Side-chain changes in a minibinder against Yarrowia YALI0A02563p

The binder covers a largely hydrophobic surface on YALI0A02563p from Yarrowia, formed by a helical stretch and neighbouring strands and loops. All structures and binding outcomes here come from computed models of the complex, not from measurements.

Target sequence, possibly one domain of the protein: MLAGLRCRTTSILSASQHYQCRHFFSFPSNEPTTFSVTQRFNYPPGLIYGVVSDVQHYSEFVPFCEGSTITKTDGDGNPVEAVLKVGWNQFNEEFASKIECVKDKSVVSSAPDHSMFNVLYSKWTISPSQISENACNVKLDLEFQFKNAMYNMVSSQFAPAVSQVMVDAFTKRAHAVALQEKRKVN

Starting 93-residue minibinder: MKKSPKSYDKFFYLFLDVLRDAKKDAKENGLDLTVHVDYENSIFILRYNGFEVVFDLRKFYKPFPENPDDEELTKMLKRFLDFFLELVKQLEQ

Modelled complex:
Amino acid sequence: MLAGLRCRTTSILSASQHYQCRHFFSFPSNEPTTFSVTQRFNYPPGLIYGVVSDVQHYSEFVPFCEGSTITKTDGDGNPVEAVLKVGWNQFNEEFASKIECVKDKSVVSSAPDHSMFNVLYSKWTISPSQISENACNVKLDLEFQFKNAMYNMVSSQFAPAVSQVMVDAFTKRAHAVALQEKRKVN
Amino acid sequence: MKKSPKSYDKFFYLFLDVLRDAKKDAKENGLDLTVHVDYENSIFILRYNGFEVVFDLRKFYKPFPENPDDEELTKMLKRFLDFFLELVKQLEQ
Repeated sequence: MLAGLRCRTTSILSASQHYQCRHFFSFPSNEPTTFSVTQRFNYPPGLIYGVVSDVQHYSEFVPFCEGSTITKTDGDGNPVEAVLKVGWNQFNEEFASKIECVKDKSVVSSAPDHSMFNVLYSKWTISPSQISENACNVKLDLEFQFKNAMYNMVSSQFAPAVSQVMVDAFTKRAHAVALQEKRKVN
Repeated sequence: MKKSPKSYDKFFYLFLDVLRDAKKDAKENGLDLTVHVDYENSIFILRYNGFEVVFDLRKFYKPFPENPDDEELTKMLKRFLDFFLELVKQLEQ
């Protein structure tokens, strides 16, 4: 039944991702689970940064995000702190996140004081294409460790799929923003 | 049906029951979830449309108590299976 099958997430992710089953099957340790996905976009870095840094509107397009409230901004209006409500079915949690934005380059989020996690961290990195100013590479780095060891071991299996679902959602949003901007110009 | 390893018997049967129920629920909602069970190695593989998750129960051997709380363990497993199904729905969009 598993005769060499690759899921949709492994076809988009780097080759190292679909072979990291050995990493996920290591003995439980105090080390957080880490996972990375990279995807090329045919949009300029500024457009992608605008989508990724638009934390206030995450509940409109980010899967599992049921609420998103910015609680602090810096002097330039960038989000610095937010509360994200995440859930599916009967599961609901709030995450008070610290955010660091570097215009057109990165958005880092962490939840340093959460009852379920020792570590909960994400980083979006945007790298301009050397070939086209209308393209970029976007990397999502996830790092997490549940306080509960069983949750931590089971959840590591979902990191590739979660990463792909997030990248797909941001991709769809980027496409919608690009179309809207194109209509305004033409 | 093969016997699971003795150290995982209770957890194995609970997980098998939860997976069977999840497969029924998924099918009723139009999702034909494939479940493969390797009884010899205590491995469960859940697959839908090229996406798969592998549960190697031998990795849980040392963290699980000899007599786990059935209700707590079942809730945890259902929570993760519900999450898997929700991920599948997102990947279909």

The starting design, which is the first baseline, meets the target mainly through its third helix and third strand. Each trial modifies the baseline, meaning the best design so far.

Trial 1, F55L/F80Y, is predicted to destabilize the complex greatly. In the baseline, binder Phe80 on the third helix rests against target Tyr151, Val154, Ser155 and Phe158, while binder Phe55 on the third strand grazes that patch. The variant cannot be placed reliably, so the cause is unresolved.

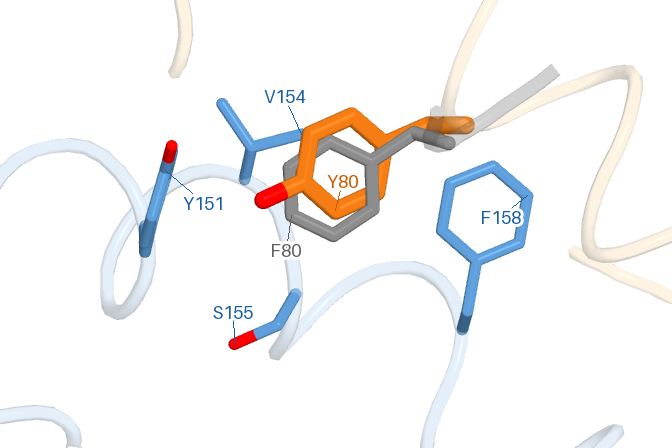
F80Y with target Tyr151, Val154, Ser155 and Phe158, showing the old side chain in gray, the new in orange and target residues in blue. These views use one predicted model apiece and draw its polar contacts as dashes; a bond that most other predictions lack is treated as absent in the text.

Trial 2, F60L/K62A/R79F, gives a large predicted gain. On the binder's third helix, Arg79 hydrogen-bonds to target Tyr151, whereas Phe79 nestles among target Trp88, Phe91, Met116, Phe146 and Tyr151. On its second helix, Leu60 keeps target Val154 but loses Met153, and position 62 has no stable contact either way. Filling the aromatic cluster plausibly helps, although no change is isolated and the binder shifts. All three enter the baseline.

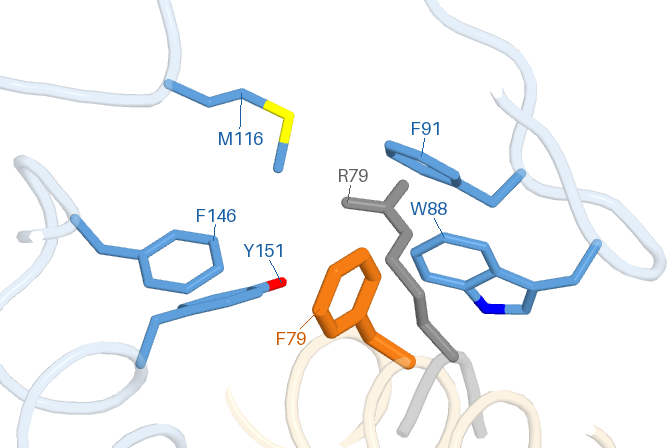
R79F with target Trp88, Phe91, Met116, Phe146 and Tyr151.

With L87Q in trial 3, computed binding goes down sharply. Binder Leu87, on the third helix, lies against target Phe64, Phe158, Val162 and Val165. Glutamine trades target Phe158 and Val162 for Pro63, and the shifted binder loses a backbone hydrogen bond from its Val54 to target Gln157. A polar amide probably suits this oily site poorly.

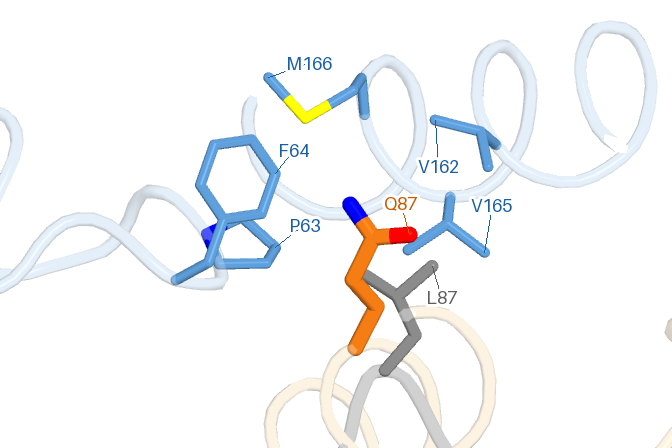
L87Q, the old binder overlaid on the new pose, with target Pro63, Phe64, Val162, Val165 and Met166.

Trial 4, L87F/Q93L, underperforms in silico. Binder Phe87 reaches target Ala161 instead of Phe158, while the binder's last residue, 93, still only brushes target Lys172. Binder Phe80 loses target Phe158, and binder Gln90 and Leu91 lose target Val165. The bulkier ring may displace the helix, though its effect is not isolated.

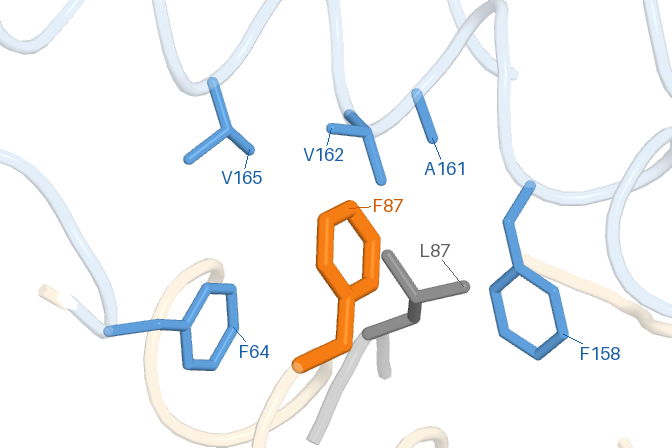
L87F with target Phe64, Phe158, Ala161, Val162 and Val165.

L60N, in trial 5, leaves computed binding about the same. Binder Leu60 touches target Val154, and asparagine touches target Met153 instead. This position apparently tolerates a polar side chain, but the baseline keeps leucine.

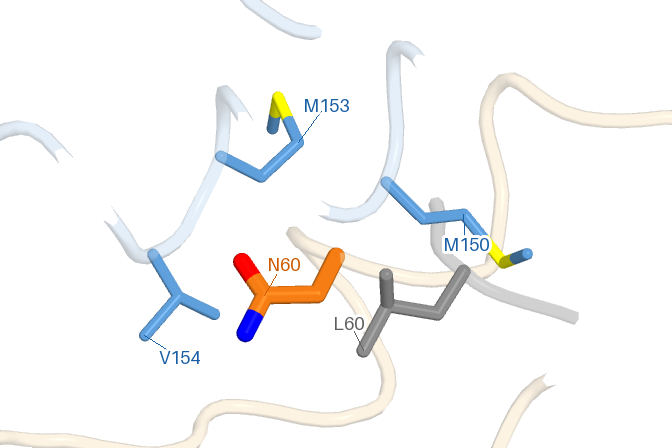
L60N with target Met150, Met153 and Val154.

Trial 6, V54S, makes the design much less likely to bind, by the model. Binder Val54, on the third strand, forms a backbone hydrogen bond to target Gln157, whereas serine only skims target Leu2, Ala3 and Gln157. Binder Phe51 and Phe55 also lose target Phe158 and Val154, respectively. Valine favors strand geometry, so it may hold this segment in position.

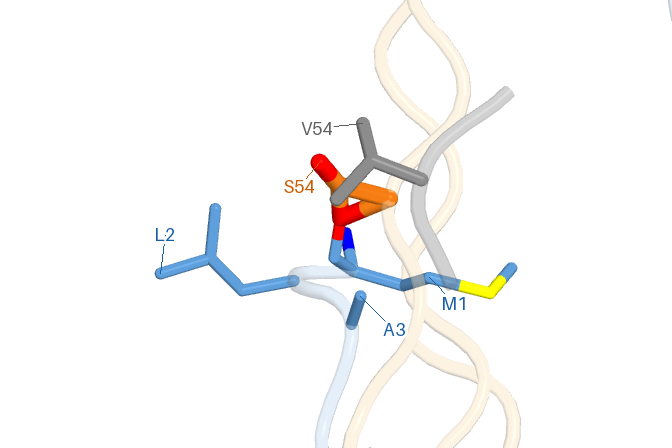
V54S, the old binder overlaid on the new pose, with target Met1, Leu2 and Ala3.

In trial 7, E66D is predicted to stabilize the complex. The change shortens an acidic side chain in a binder loop, and neither version has a lasting contact with the target. The binder shifts, but the contacts do not explain the gain. Asp66 joins the baseline.

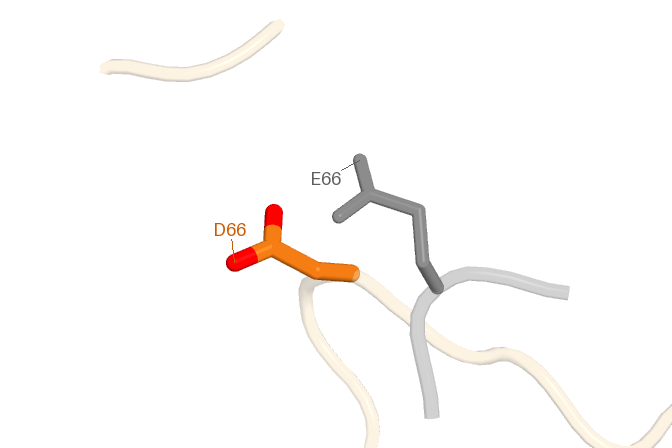
E66D, with no target residue close enough to draw.

Trial 8, F80N/Q90L, brings a predicted loss. Binder Asn80 retains only target Val154, giving up Tyr151, Ser155 and Phe158. Farther along the same helix, Leu90 meets target Pro63, Phe64 and Val165, just as glutamine does. The contacts point to the missing ring as the likelier cause.

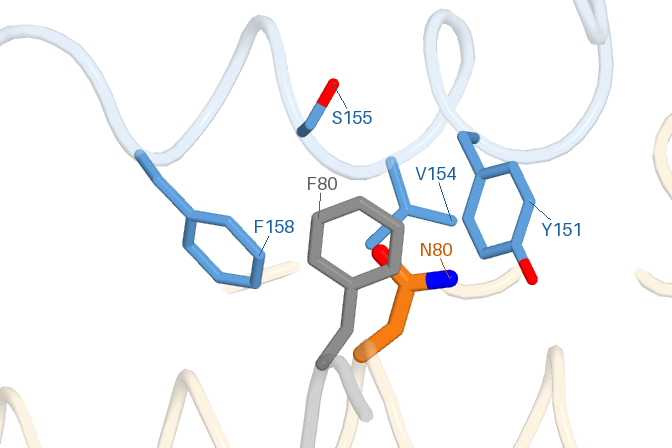
F80N, the old binder overlaid on the new pose, with target Tyr151, Val154, Ser155 and Phe158.

With F11M/Q90L in trial 9, computed binding goes up. Position 11, on the binder's first helix, has no consistent target contact before or after. Binder Leu90 again lies against target Pro63, Phe64 and Val165, a nonpolar patch that may suit leucine better than glutamine. Neither change can be credited alone, but the result strengthens the suspicion that F80N drives the previous loss. Both are carried forward.

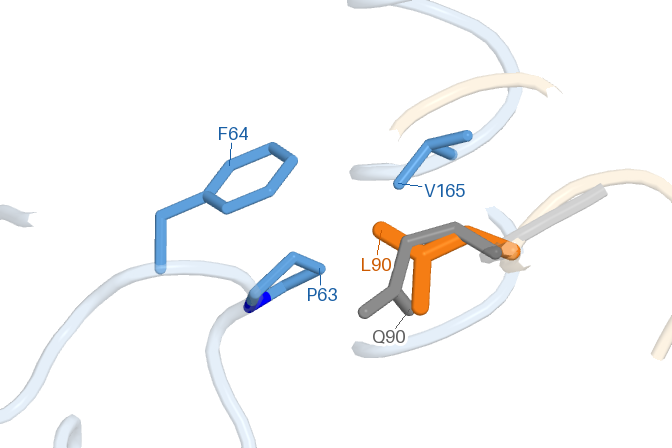
Q90L with target Pro63, Phe64 and Val165.

Trial 10, F64N/F80K/F84L, underperforms the baseline by a wide margin in silico. It removes the binder's loop Phe64 from target Met150, and the binder's helical Phe80 and Phe84 from around target Phe158. The model finds no dependable arrangement, leaving the new contacts unknown. Burying a lysine charge could be costly, as could losing the rings.

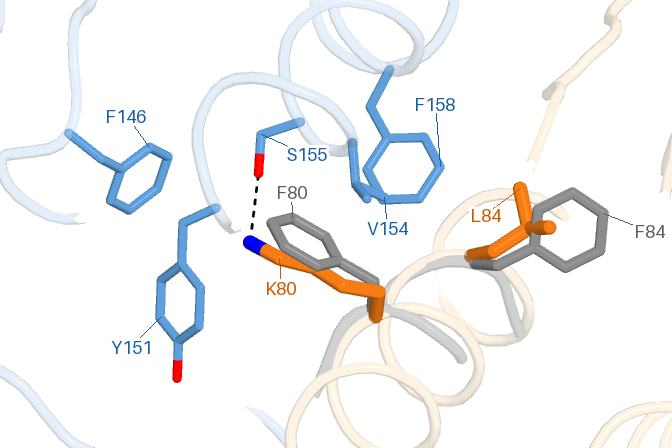
F80K/F84L with target Phe146, Tyr151, Val154, Ser155 and Phe158.

For E52R/F80V/L91F, trial 11, the predicted loss is large. Binder Val80 keeps target Tyr151, Val154 and Phe158 but loses Ser155. Near the end of the third helix, binder Leu91 contacts target Gln164 and Val165, while its replacement makes no lasting contact. Binder strand position 52 stays marginal to target Gln157. Poorer packing at 80 and 91 may both contribute.

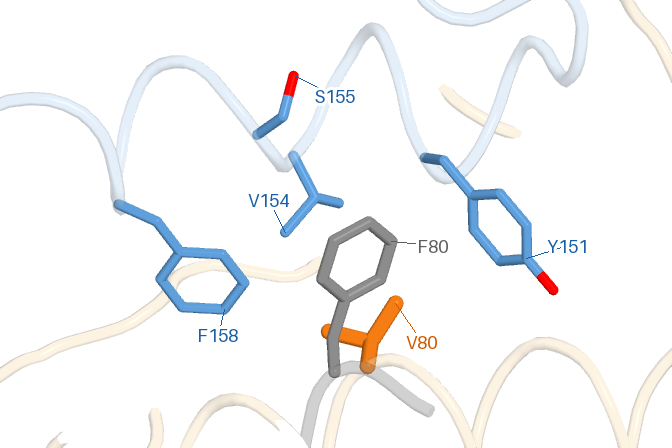
F80V with target Tyr151, Val154, Ser155 and Phe158.

Trial 12, F84I, is predicted to destabilize the complex. Either side chain at this binder position touches target Phe158, so the contacts alone do not account for the loss. A flat ring may fit its aromatic partner better, and beta-branched isoleucine is generally less suited to a helix.

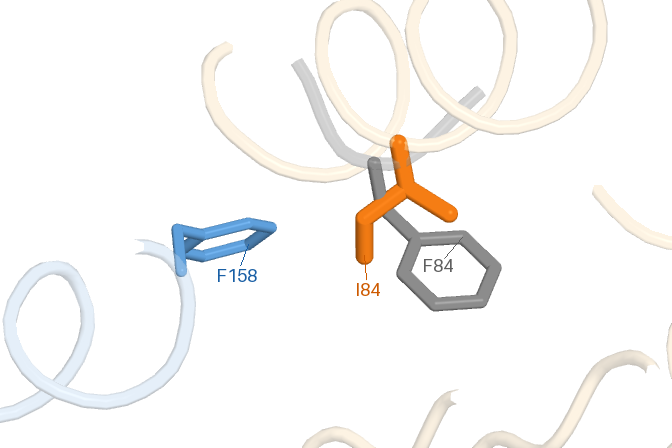
F84I, the old binder overlaid on the new pose, with target Phe158.

With F64A/L77A/F80H in trial 13, computed binding falls steeply. Binder His80 keeps the phenylalanine's partners and adds hydrogen bonds to target Ser155 and the backbone of target Tyr151. However, binder Ala64 and Leu73 both lose target Met150. Position 77, on the third helix, has no steady contact in either form and may support the binder's fold. The added bonds apparently cannot offset the combined loss of nonpolar surface.

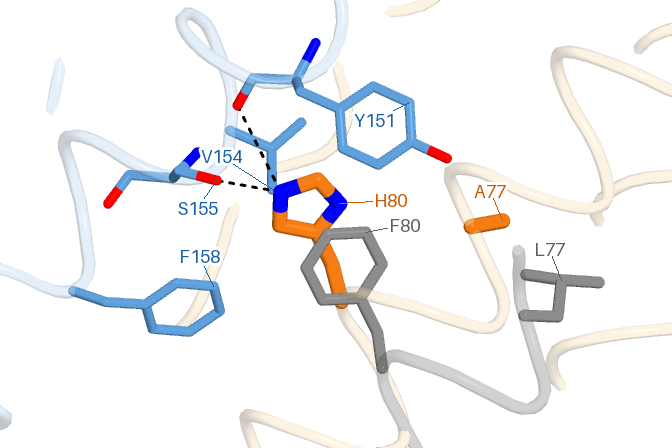
L77A/F80H with target Tyr151, Val154, Ser155 and Phe158.

Trial 14, Q93M, is roughly neutral in silico. The binder's terminal glutamine only grazes target Lys172, and methionine finds no stable partner, consistent with a peripheral position. The baseline is retained.

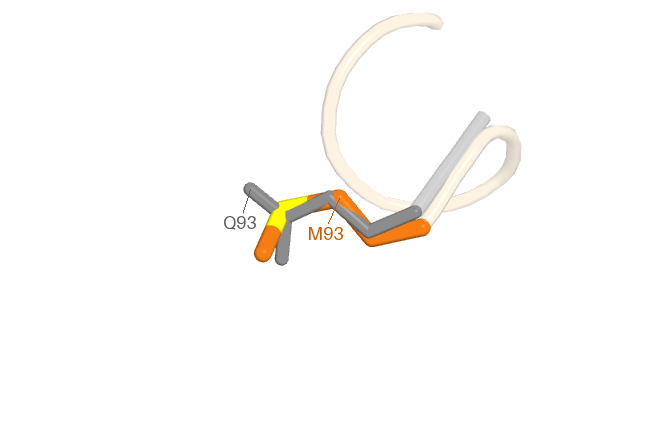
Q93M, the old binder overlaid on the new pose, with no target residue close enough to draw.

In trial 15, V53K/M76Y/F79Y leaves the design far less likely to bind, by the model. In the baseline, binder Val53 on the third strand meets target Gln157 and Phe158. On the third helix, Met76 covers target Met150, Tyr151 and Val154, and binder Phe79 occupies the aromatic cluster. The variant's placement is too uncertain to interpret, but added charge, bulk or hydroxyl groups could each disrupt these sites.

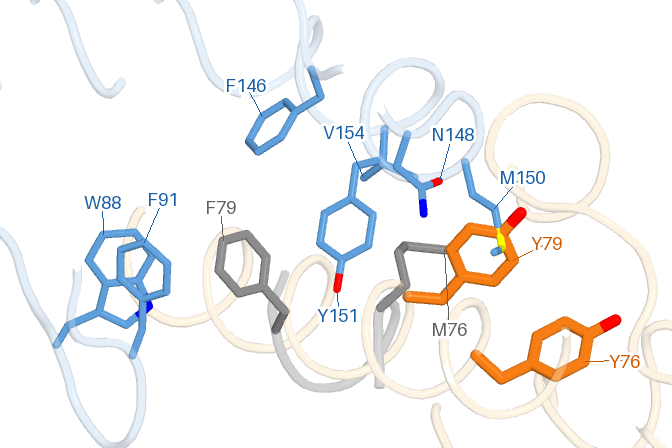
M76Y/F79Y, the variant overlaid on the earlier design's pose, with target Trp88, Phe91, Phe146, Asn148, Met150, Tyr151 and Val154.

The best design overall comes from trial 9 and carries F11M/F60L/K62A/E66D/R79F/Q90L. It far outperforms the starting design in silico, and its interface is predicted with confidence.

Final sequence: MKKSPKSYDKMFYLFLDVLRDAKKDAKENGLDLTVHVDYENSIFILRYNGFEVVFDLRKLYAPFPDNPDDEELTKMLKFFLDFFLELVKLLEQ

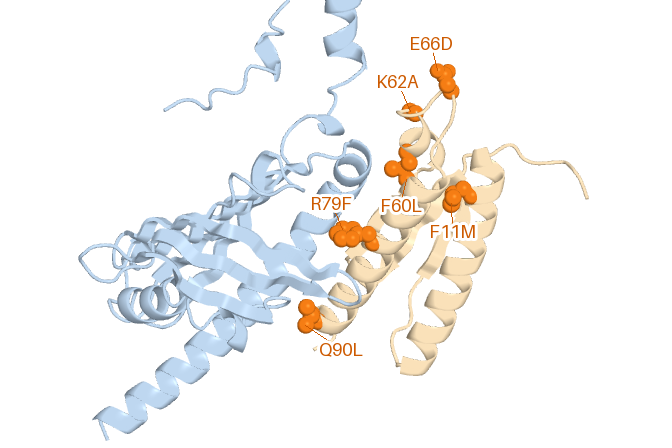
The whole final complex, with the target pale blue, the binder pale orange and side chains that differ from the start as orange spheres.

Against this target, the predictions favor a helix with a broad hydrophobic face. Binder Phe79 fills the aromatic cluster around target Trp88 and Tyr151, while binder Phe80, Phe83 and Phe84 surround target Phe158. Leucines at binder positions 87, 90 and 91 cover target Val165, and binder Phe64, Leu73 and Met76 enclose target Met150. Alongside, the binder's strand supplies nonpolar Phe51 and Val53, and a backbone hydrogen bond from Val54 to target Gln157. Aspartate is favored at binder position 66 for unclear reasons, while positions 60 and 93 tolerate the substitutions tried singly.

The predictions disfavor serine at binder position 54, glutamine at 87 and isoleucine at 84. Every variant replacing binder Phe80 also loses computed binding, though always with other changes present. The favored course is to keep the central rings and leucines, and to keep charged or polar side chains out of the hydrophobic centre of the interface.